# Mutating a nanobody against 8-oxo-dGTP diphosphatase

A phenylalanine in a loop of the target, 8-oxo-dGTP diphosphatase from Planctomycetota, sits among side chains from the starting nanobody's CDR1, CDR3 and framework. All structures here are predictions, and every change in binding is computed from them rather than measured.

Target sequence: MPADKKIAVAVVLQSGCVLAGIRSDTAAECPGAYEFPGGKVEPHENPNQAAARECLEETGIEIDVGPIIDRSFFENETGFTEILFFSGSVRQHSFALPPFFWLPIDALRRELFPAANRRVLNVLLAFQGGSLPPRFQG

Starting nanobody: QVQLVEYGGGSVQAGGYLRLSCVASGSLSDYNLMGWYRQAPGKERELVASIFSSGATNYADSVKGRFTISRDNAKNTVYLQMNSLKPEDTAVYYCAAQLRRDLLTIYWGQGTQVTVSS

Numbering runs sequentially along each chain and follows no antibody scheme. The phenylalanine is target Phe95. Nearby, CDR2 lies against target Ser15, Cys17, His93 and Trp102, while CDR3 covers target Ile22, Pro98, Pro99 and Phe101. Mutations are always in the binder, and each variant is compared with its parent, the best design up to that point.

1. With phenylalanine in place of Asn58, proline in place of Leu103 and serine in place of Ile106, computed binding drops sharply. In the parent, Asn58 hydrogen-bonds to the backbone of target His93, Leu103 meets target Phe101 and Pro104, and Ile106 covers target Phe95 and Pro98. The variant cannot be placed reliably, so loss of these contacts is only a plausible cause.

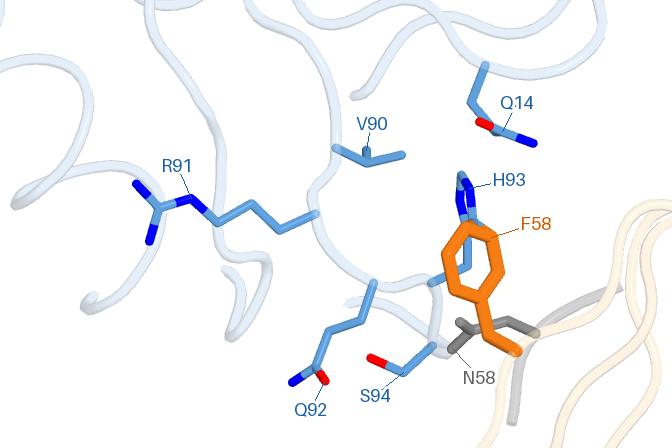
Phenylalanine in place of Asn58 near target Gln14, His93 and Ser94, with the old side chain gray, the new one orange and target residues blue. In every panel, a dashed line is a polar contact in that particular model; a bond that most other predictions lack is treated as absent in the text.

2. Methionine in place of Ala97 and leucine in place of Ile106 give a much lower predicted affinity. Both are in CDR3, where Ala97 grazes target Phe95 and Ile106 rests against that ring and target Pro98. No trustworthy complex emerges, and the old contacts do not explain so large an effect.

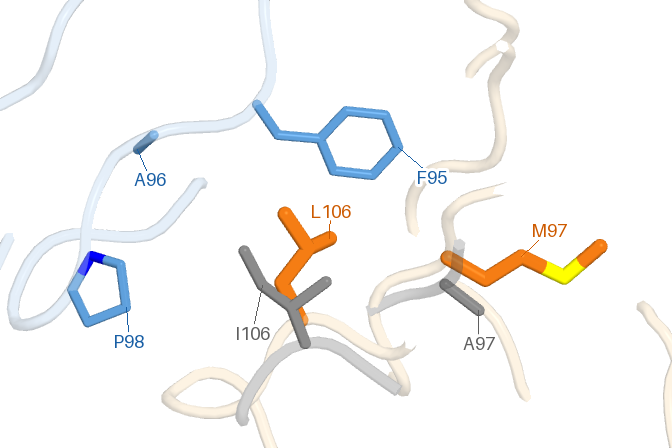
Leucine in place of Ile106 and methionine in place of Ala97, beside target Phe95 and Pro98.

3. Alanine in place of Leu33, tyrosine in place of Phe52 and serine in place of Ala96 make the modelled interaction far weaker. Leu33 and Ala96 flank target Phe95 in the parent, and Phe52 lies on target Gln14, Ser15, Cys17 and Trp102. Smaller or more polar groups may spoil that packing, though the variant's binding geometry is uncertain.

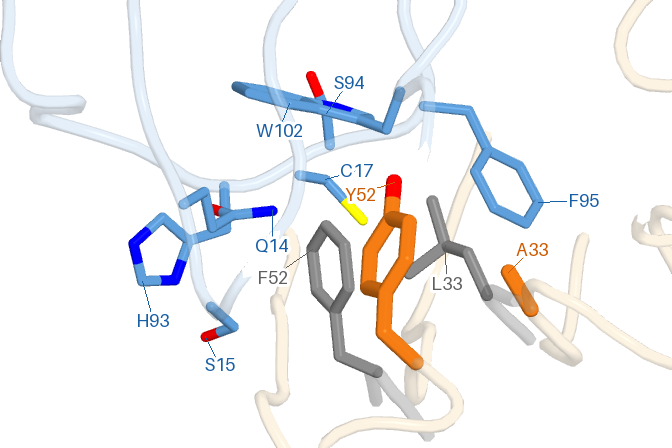
Tyrosine in place of Phe52 and alanine in place of Leu33, with target Cys17, Phe95 and Trp102.

4. A variant with glutamate in place of Leu33, asparagine in place of Ser54 and arginine in place of Leu104 is predicted to bind better, and becomes the parent. Glu33 in CDR1 stays against target Phe95 and adds a hydrogen bond to target His93. Asn54 in CDR2 turns a glancing contact with target Ser15 into a hydrogen bond to its backbone. Arg104 keeps target Ile22 and Pro99 but leaves Phe101. The new polar contacts may outweigh the losses, which include binder Gln98's bond to the backbone of target Trp102.

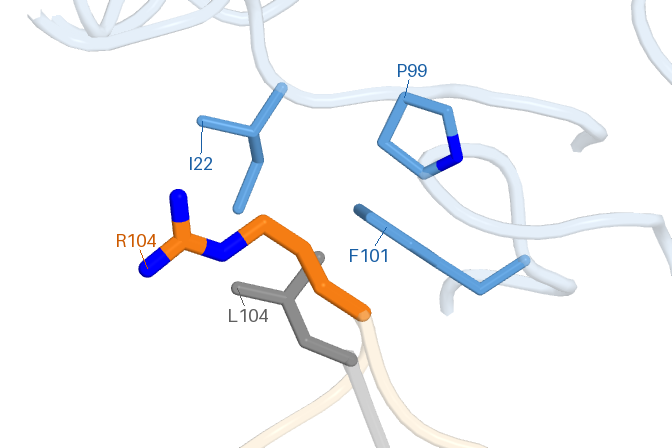
Arginine in place of Leu104, beside target Ile22, Pro99 and Phe101.

5. With leucine in place of Asn32, isoleucine in place of Asn58 and leucine in place of Ile106, computed binding goes up, and all are carried forward. Position 32 trades a hydrogen bond to the backbone of target Trp102 for packing against target Phe101. Position 58 likewise swaps a bond to target Gln14 for packing, while Leu106 keeps target Phe95 and Pro98. Binder Gln98 also gains target Phe101 and a backbone hydrogen bond at target Phe100. Better nonpolar coverage may help, but the contributions cannot be separated.

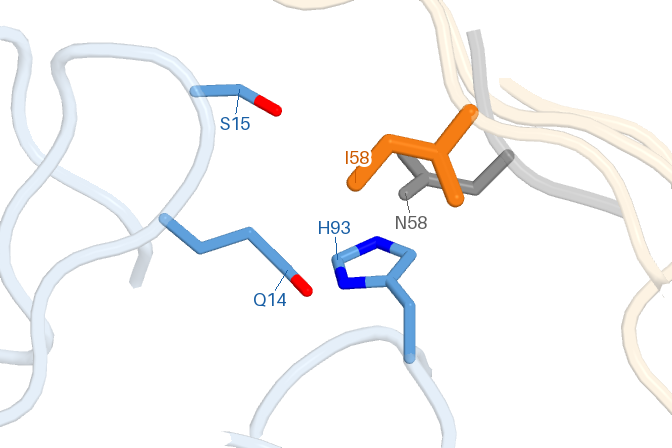
Isoleucine in place of Asn58, beside target Gln14, Ser15 and His93.

6. Methionine in place of Ala97 and asparagine in place of Asp102 are together predicted to be beneficial, giving a new parent. The contacts do not show why: Met97 only brushes target Phe95, as alanine does, and binder position 102 has no lasting partner before or after. Met97 and Leu106, the pair from variant 2, now coexist, so their effect appears to depend on the surrounding sequence.

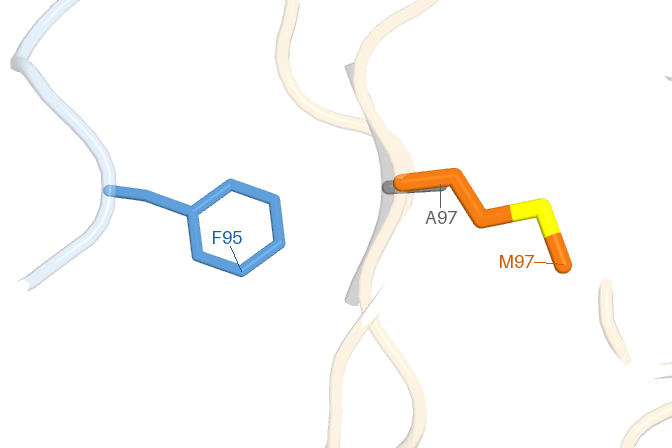
Methionine in place of Ala97, near target Phe95.

7. Serine in place of Gly35, histidine in place of Leu103 and serine in place of Thr105 lower the predicted affinity. Ser35 gains packing against target Phe95, His103 exchanges target Tyr34 for Pro99, and position 105 stays peripheral. Elsewhere, binder Leu47 leaves target Phe95 and binder Ser50 loses its hydrogen bond to target His93, losses that may outweigh the gains. The parent is retained.

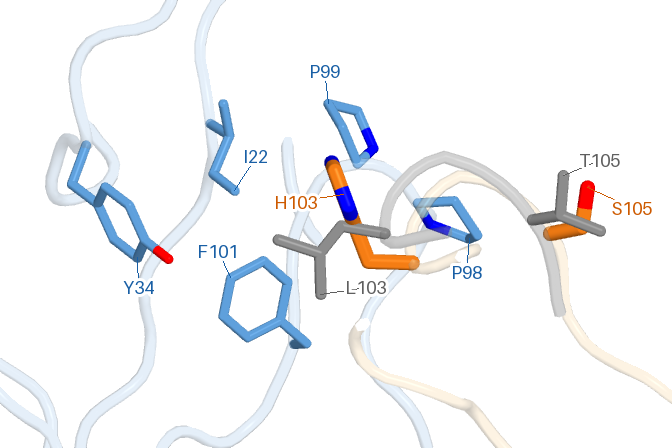
Histidine in place of Leu103 and serine in place of Thr105, with target Ile22, Tyr34, Pro98 and Phe101.

8. With alanine in place of Leu32 and tyrosine in place of Phe52, the modelled interaction gets much weaker. Ala32 hardly reaches target Phe101. Tyr52 keeps the ring's packing partners and hydrogen-bonds to target His93, but binder Ser50 loses its own bond to that histidine. The hydroxyl thus seems to bring an exchange of bonds, with nothing to repay the lost leucine packing.

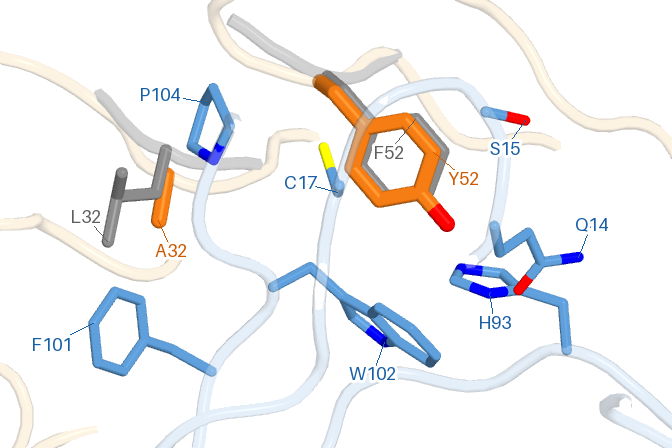
Tyrosine in place of Phe52 and alanine in place of Leu32, with target His93, Phe101 and Trp102.

9. Asparagine in place of Leu32 and isoleucine in place of Leu106, both starting residues, send computed binding down. Asn32 recovers its bond to the backbone of target Trp102, but both it and binder Gln98 leave target Phe101, and Gln98 loses its backbone bond to target Phe100. Since Ile106 keeps the same partners, the region around position 32 is the likelier cause, though it is not tested alone.

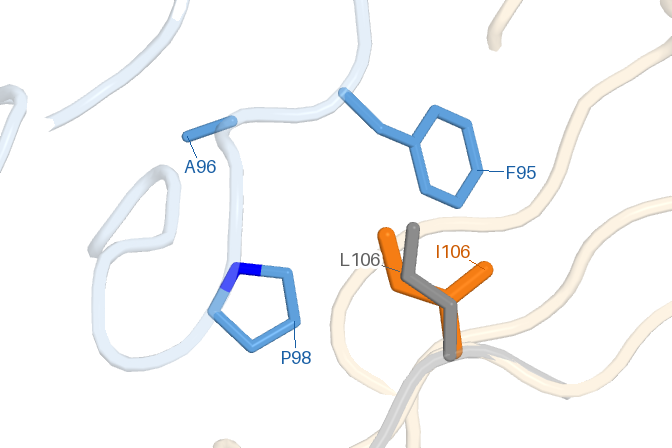
Isoleucine in place of Leu106, beside target Phe95, Ala96 and Pro98.

10. Threonine in place of Glu33, glutamate in place of Phe52 and isoleucine in place of Leu106 are predicted to be strongly deleterious. There is no dependable structure to inspect. Judging from the parent, threonine may be too short to reach target His93, and Glu52 would put a charge where an aromatic ring covers target Cys17 and Trp102.

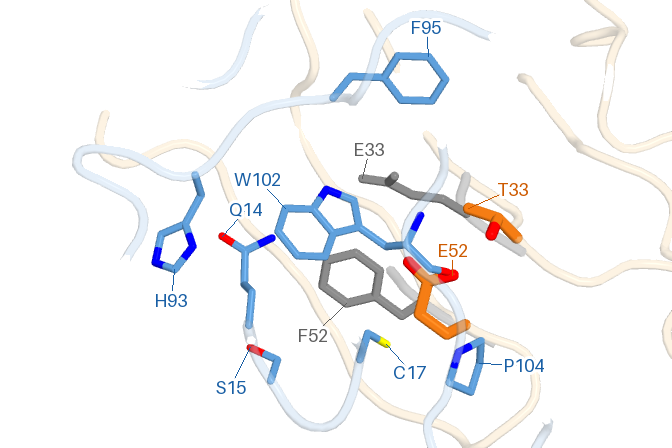
Glutamate in place of Phe52 and threonine in place of Glu33, with target Cys17, His93, Phe95 and Trp102.

11. With threonine in place of Arg100 and tyrosine in place of Arg104, the nanobody is predicted to bind worse. Arg100 has only marginal contacts to lose. Arg104, however, forms a salt bridge with target Asp25 and a hydrogen bond to the backbone of target Arg23 in this parent. Tyrosine lies against target Ile22 and Pro99 but replaces neither polar interaction, which plausibly explains the decline.

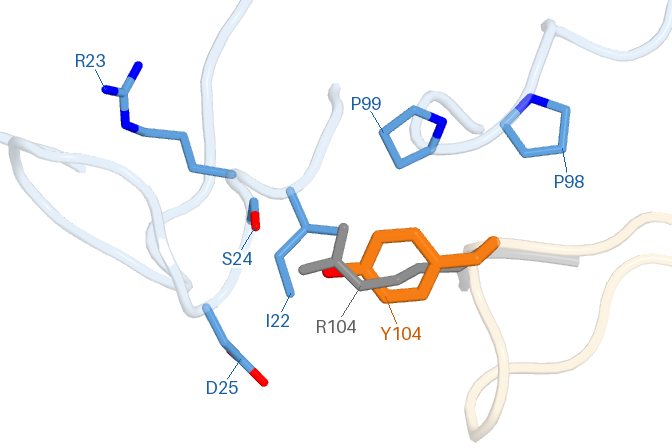
Tyrosine in place of Arg104, near target Ile22, Arg23, Asp25 and Pro99.

12. Serine in place of Ala96, leucine in place of Met97 and alanine in place of Leu106 leave predicted affinity far lower. Binder positions 96 and 97 meet target Phe95 much as before, but Ala106 scarcely reaches target Phe95 or Pro98. Binder Leu47 also loses the ring, suggesting that the hydrophobic enclosure around it has opened.

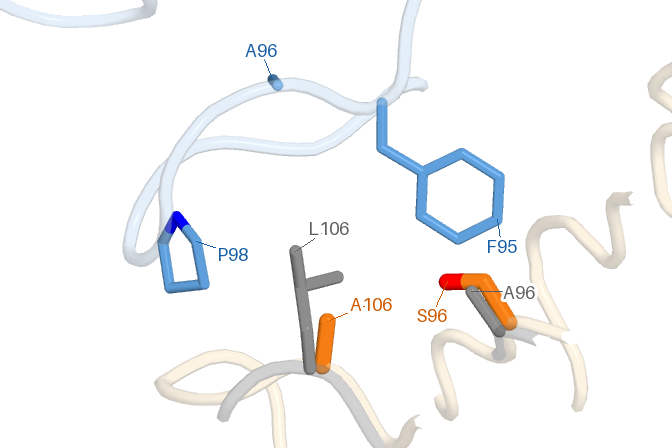
Alanine in place of Leu106 and serine in place of Ala96, beside target Phe95 and Pro98.

13. With valine in place of Phe52 and glutamate in place of Leu103, computed binding falls steeply. Val52 retains target Cys17 but loses target Ser15, His93 and Trp102. Glu103 abandons target Ile22, Tyr34 and Phe101, a largely nonpolar patch ill suited to a carboxylate. Neighbouring binder Arg104 loses its contacts too, so the cost probably spans CDR2 and CDR3.

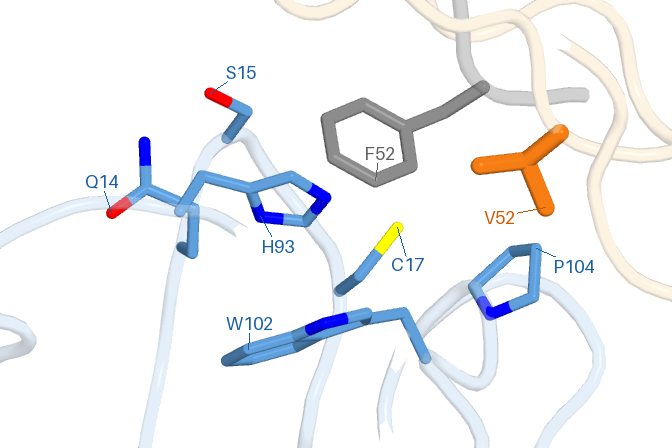
Valine in place of Phe52, with target Ser15, Cys17, His93 and Trp102.

14. Leucine in place of Glu33, alanine in place of Arg104 and valine in place of Leu106 greatly weaken the modelled interaction. The variant's placement is unreliable, but these side chains cannot make the parent's polar contacts with target His93, Arg23 and Asp25, and valine offers less bulk to target Phe95. The starting design accommodates Leu33, so the combined losses may be what matters.

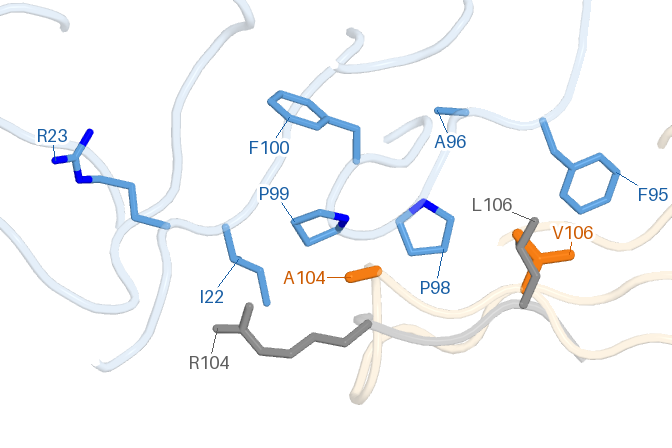
Alanine in place of Arg104 and valine in place of Leu106, laid onto the parent's pose near target Ile22, Arg23, Phe95 and Pro98.

15. For tryptophan in place of Phe52, valine in place of Ile58 and leucine in place of Arg100, predicted affinity is lower. Trp52 keeps the ring's partners and adds target Gln14, which the shorter Val58 gives up. Leu100 stays at the margin, and binder Asn54 loses target Pro104. The larger ring seems to redistribute packing, but the contacts point to no single cause.

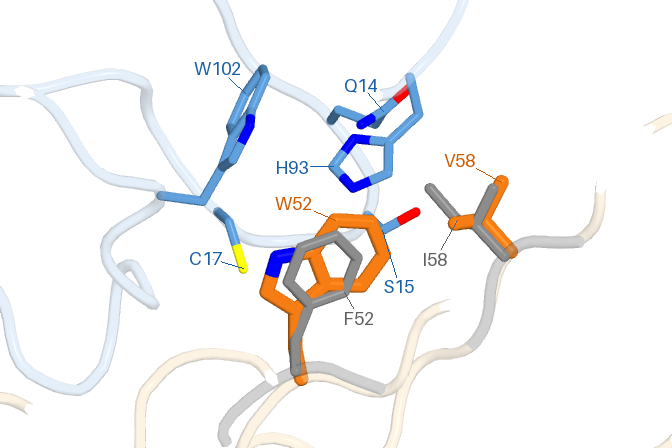
Tryptophan in place of Phe52 and valine in place of Ile58, with target Gln14, His93 and Trp102.

16. Given proline in place of Ala96 and glycine in place of Leu106, the design is predicted to bind far worse. Pro96 still meets target Phe95, whereas Gly106 has no side chain to cover target Phe95 and Pro98. This echoes variant 12, although both also mutate binder position 96, and proline and glycine could each disturb the CDR3 backbone.

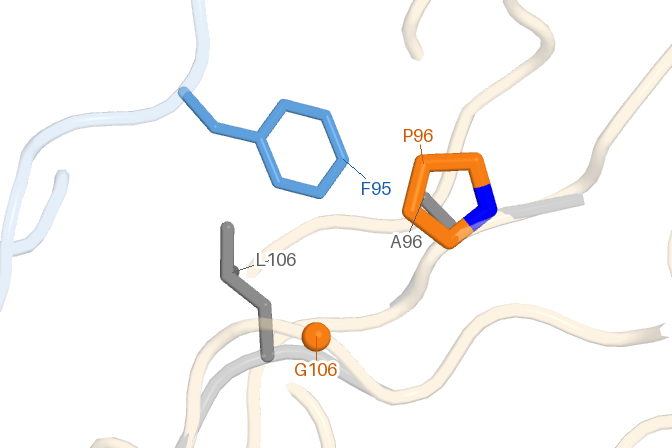
Glycine in place of Leu106 and proline in place of Ala96 near target Phe95, with the parent laid onto the variant's pose.

17. Isoleucine in place of Glu33, valine in place of Met34 and isoleucine in place of Leu103 bring a large fall in computed binding. In the parent, Glu33 bonds to target His93, Met34 skims target Phe95, and Leu103 sits on target Ile22, Tyr34 and Phe101. Ile33 cannot form that bond, and the added β-branching might reshape the loops, but without a credible complex this is conjecture.

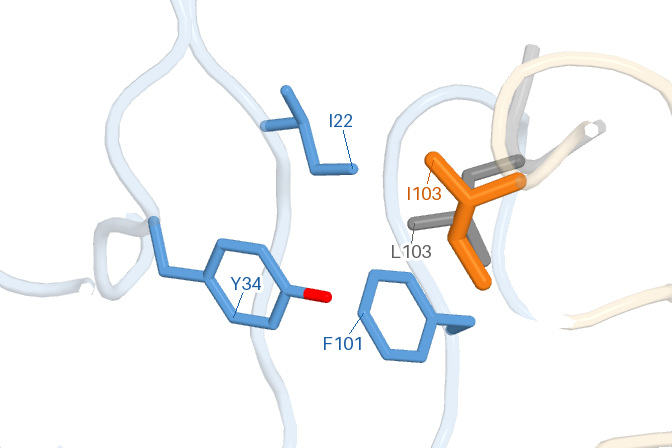
Isoleucine in place of Leu103, beside target Ile22, Tyr34 and Phe101.

18. Valine in place of Leu103 and isoleucine in place of Thr105 are predicted to be about neutral, and the parent stays. Val103 keeps target Ile22 and Phe101 while losing Tyr34, and Ile105, like threonine, only grazes target Pro98. Binder Arg104 also slips off target Ile22. A smaller aliphatic residue therefore seems tolerable at position 103, at least in this pairing.

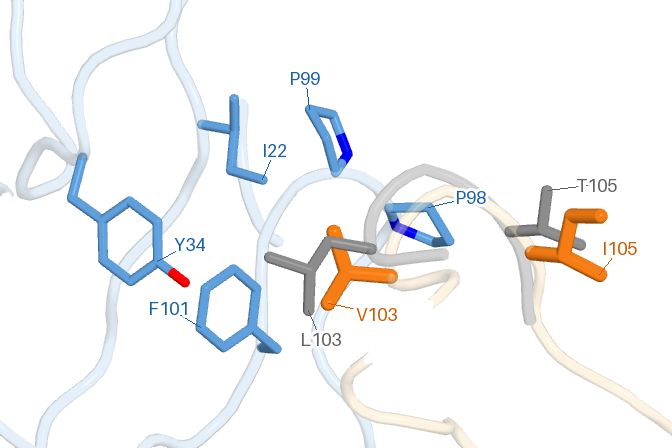
Valine in place of Leu103 and isoleucine in place of Thr105, with target Ile22, Tyr34, Pro98 and Phe101.

The best design overall is variant 6, which combines the mutations of variants 4, 5 and 6 and is predicted to bind far better than the start. Its interface is modelled with confidence, and its new residues are Leu32, Glu33, Asn54, Ile58, Met97, Asn102, Arg104 and Leu106.

Final nanobody: QVQLVEYGGGSVQAGGYLRLSCVASGSLSDYLEMGWYRQAPGKERELVASIFSNGATIYADSVKGRFTISRDNAKNTVYLQMNSLKPEDTAVYYCAMQLRRNLRTLYWGQGTQVTVSS

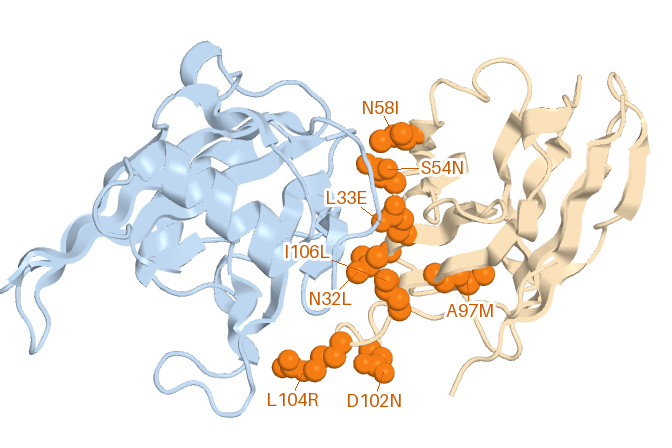
The whole final complex, with the target pale blue, the binder pale orange and side chains that differ from the start as orange spheres.

Because every variant carries several mutations, what this target wants at any one position is an inference. The predictions favor enclosing target Phe95 with binder Glu33, Tyr37, Leu47, Ala96, Gln98 and a bulky aliphatic residue such as leucine at 106. They favor phenylalanine at binder position 52, over target Cys17, His93 and Trp102, with isoleucine nearby at 58. Against target Phe101, they prefer leucine at binder position 32 and leucine or valine at 103.

Around this packing, the favored polar side chains have definite partners. Binder Glu33 and Ser50 bond to target His93, binder Asn54 and Gln98 bond to the target backbone at Ser15 and Phe100 respectively, and binder Arg104 pairs with target Asp25.

The predictions disfavor combinations that shrink binder position 32 or 106, put a negative charge at 52 or 103, or remove Glu33 or Arg104 once their polar contacts are established. Even tyrosine and tryptophan at 52 appear only in variants with lower predicted affinity, so phenylalanine is the best-supported choice there.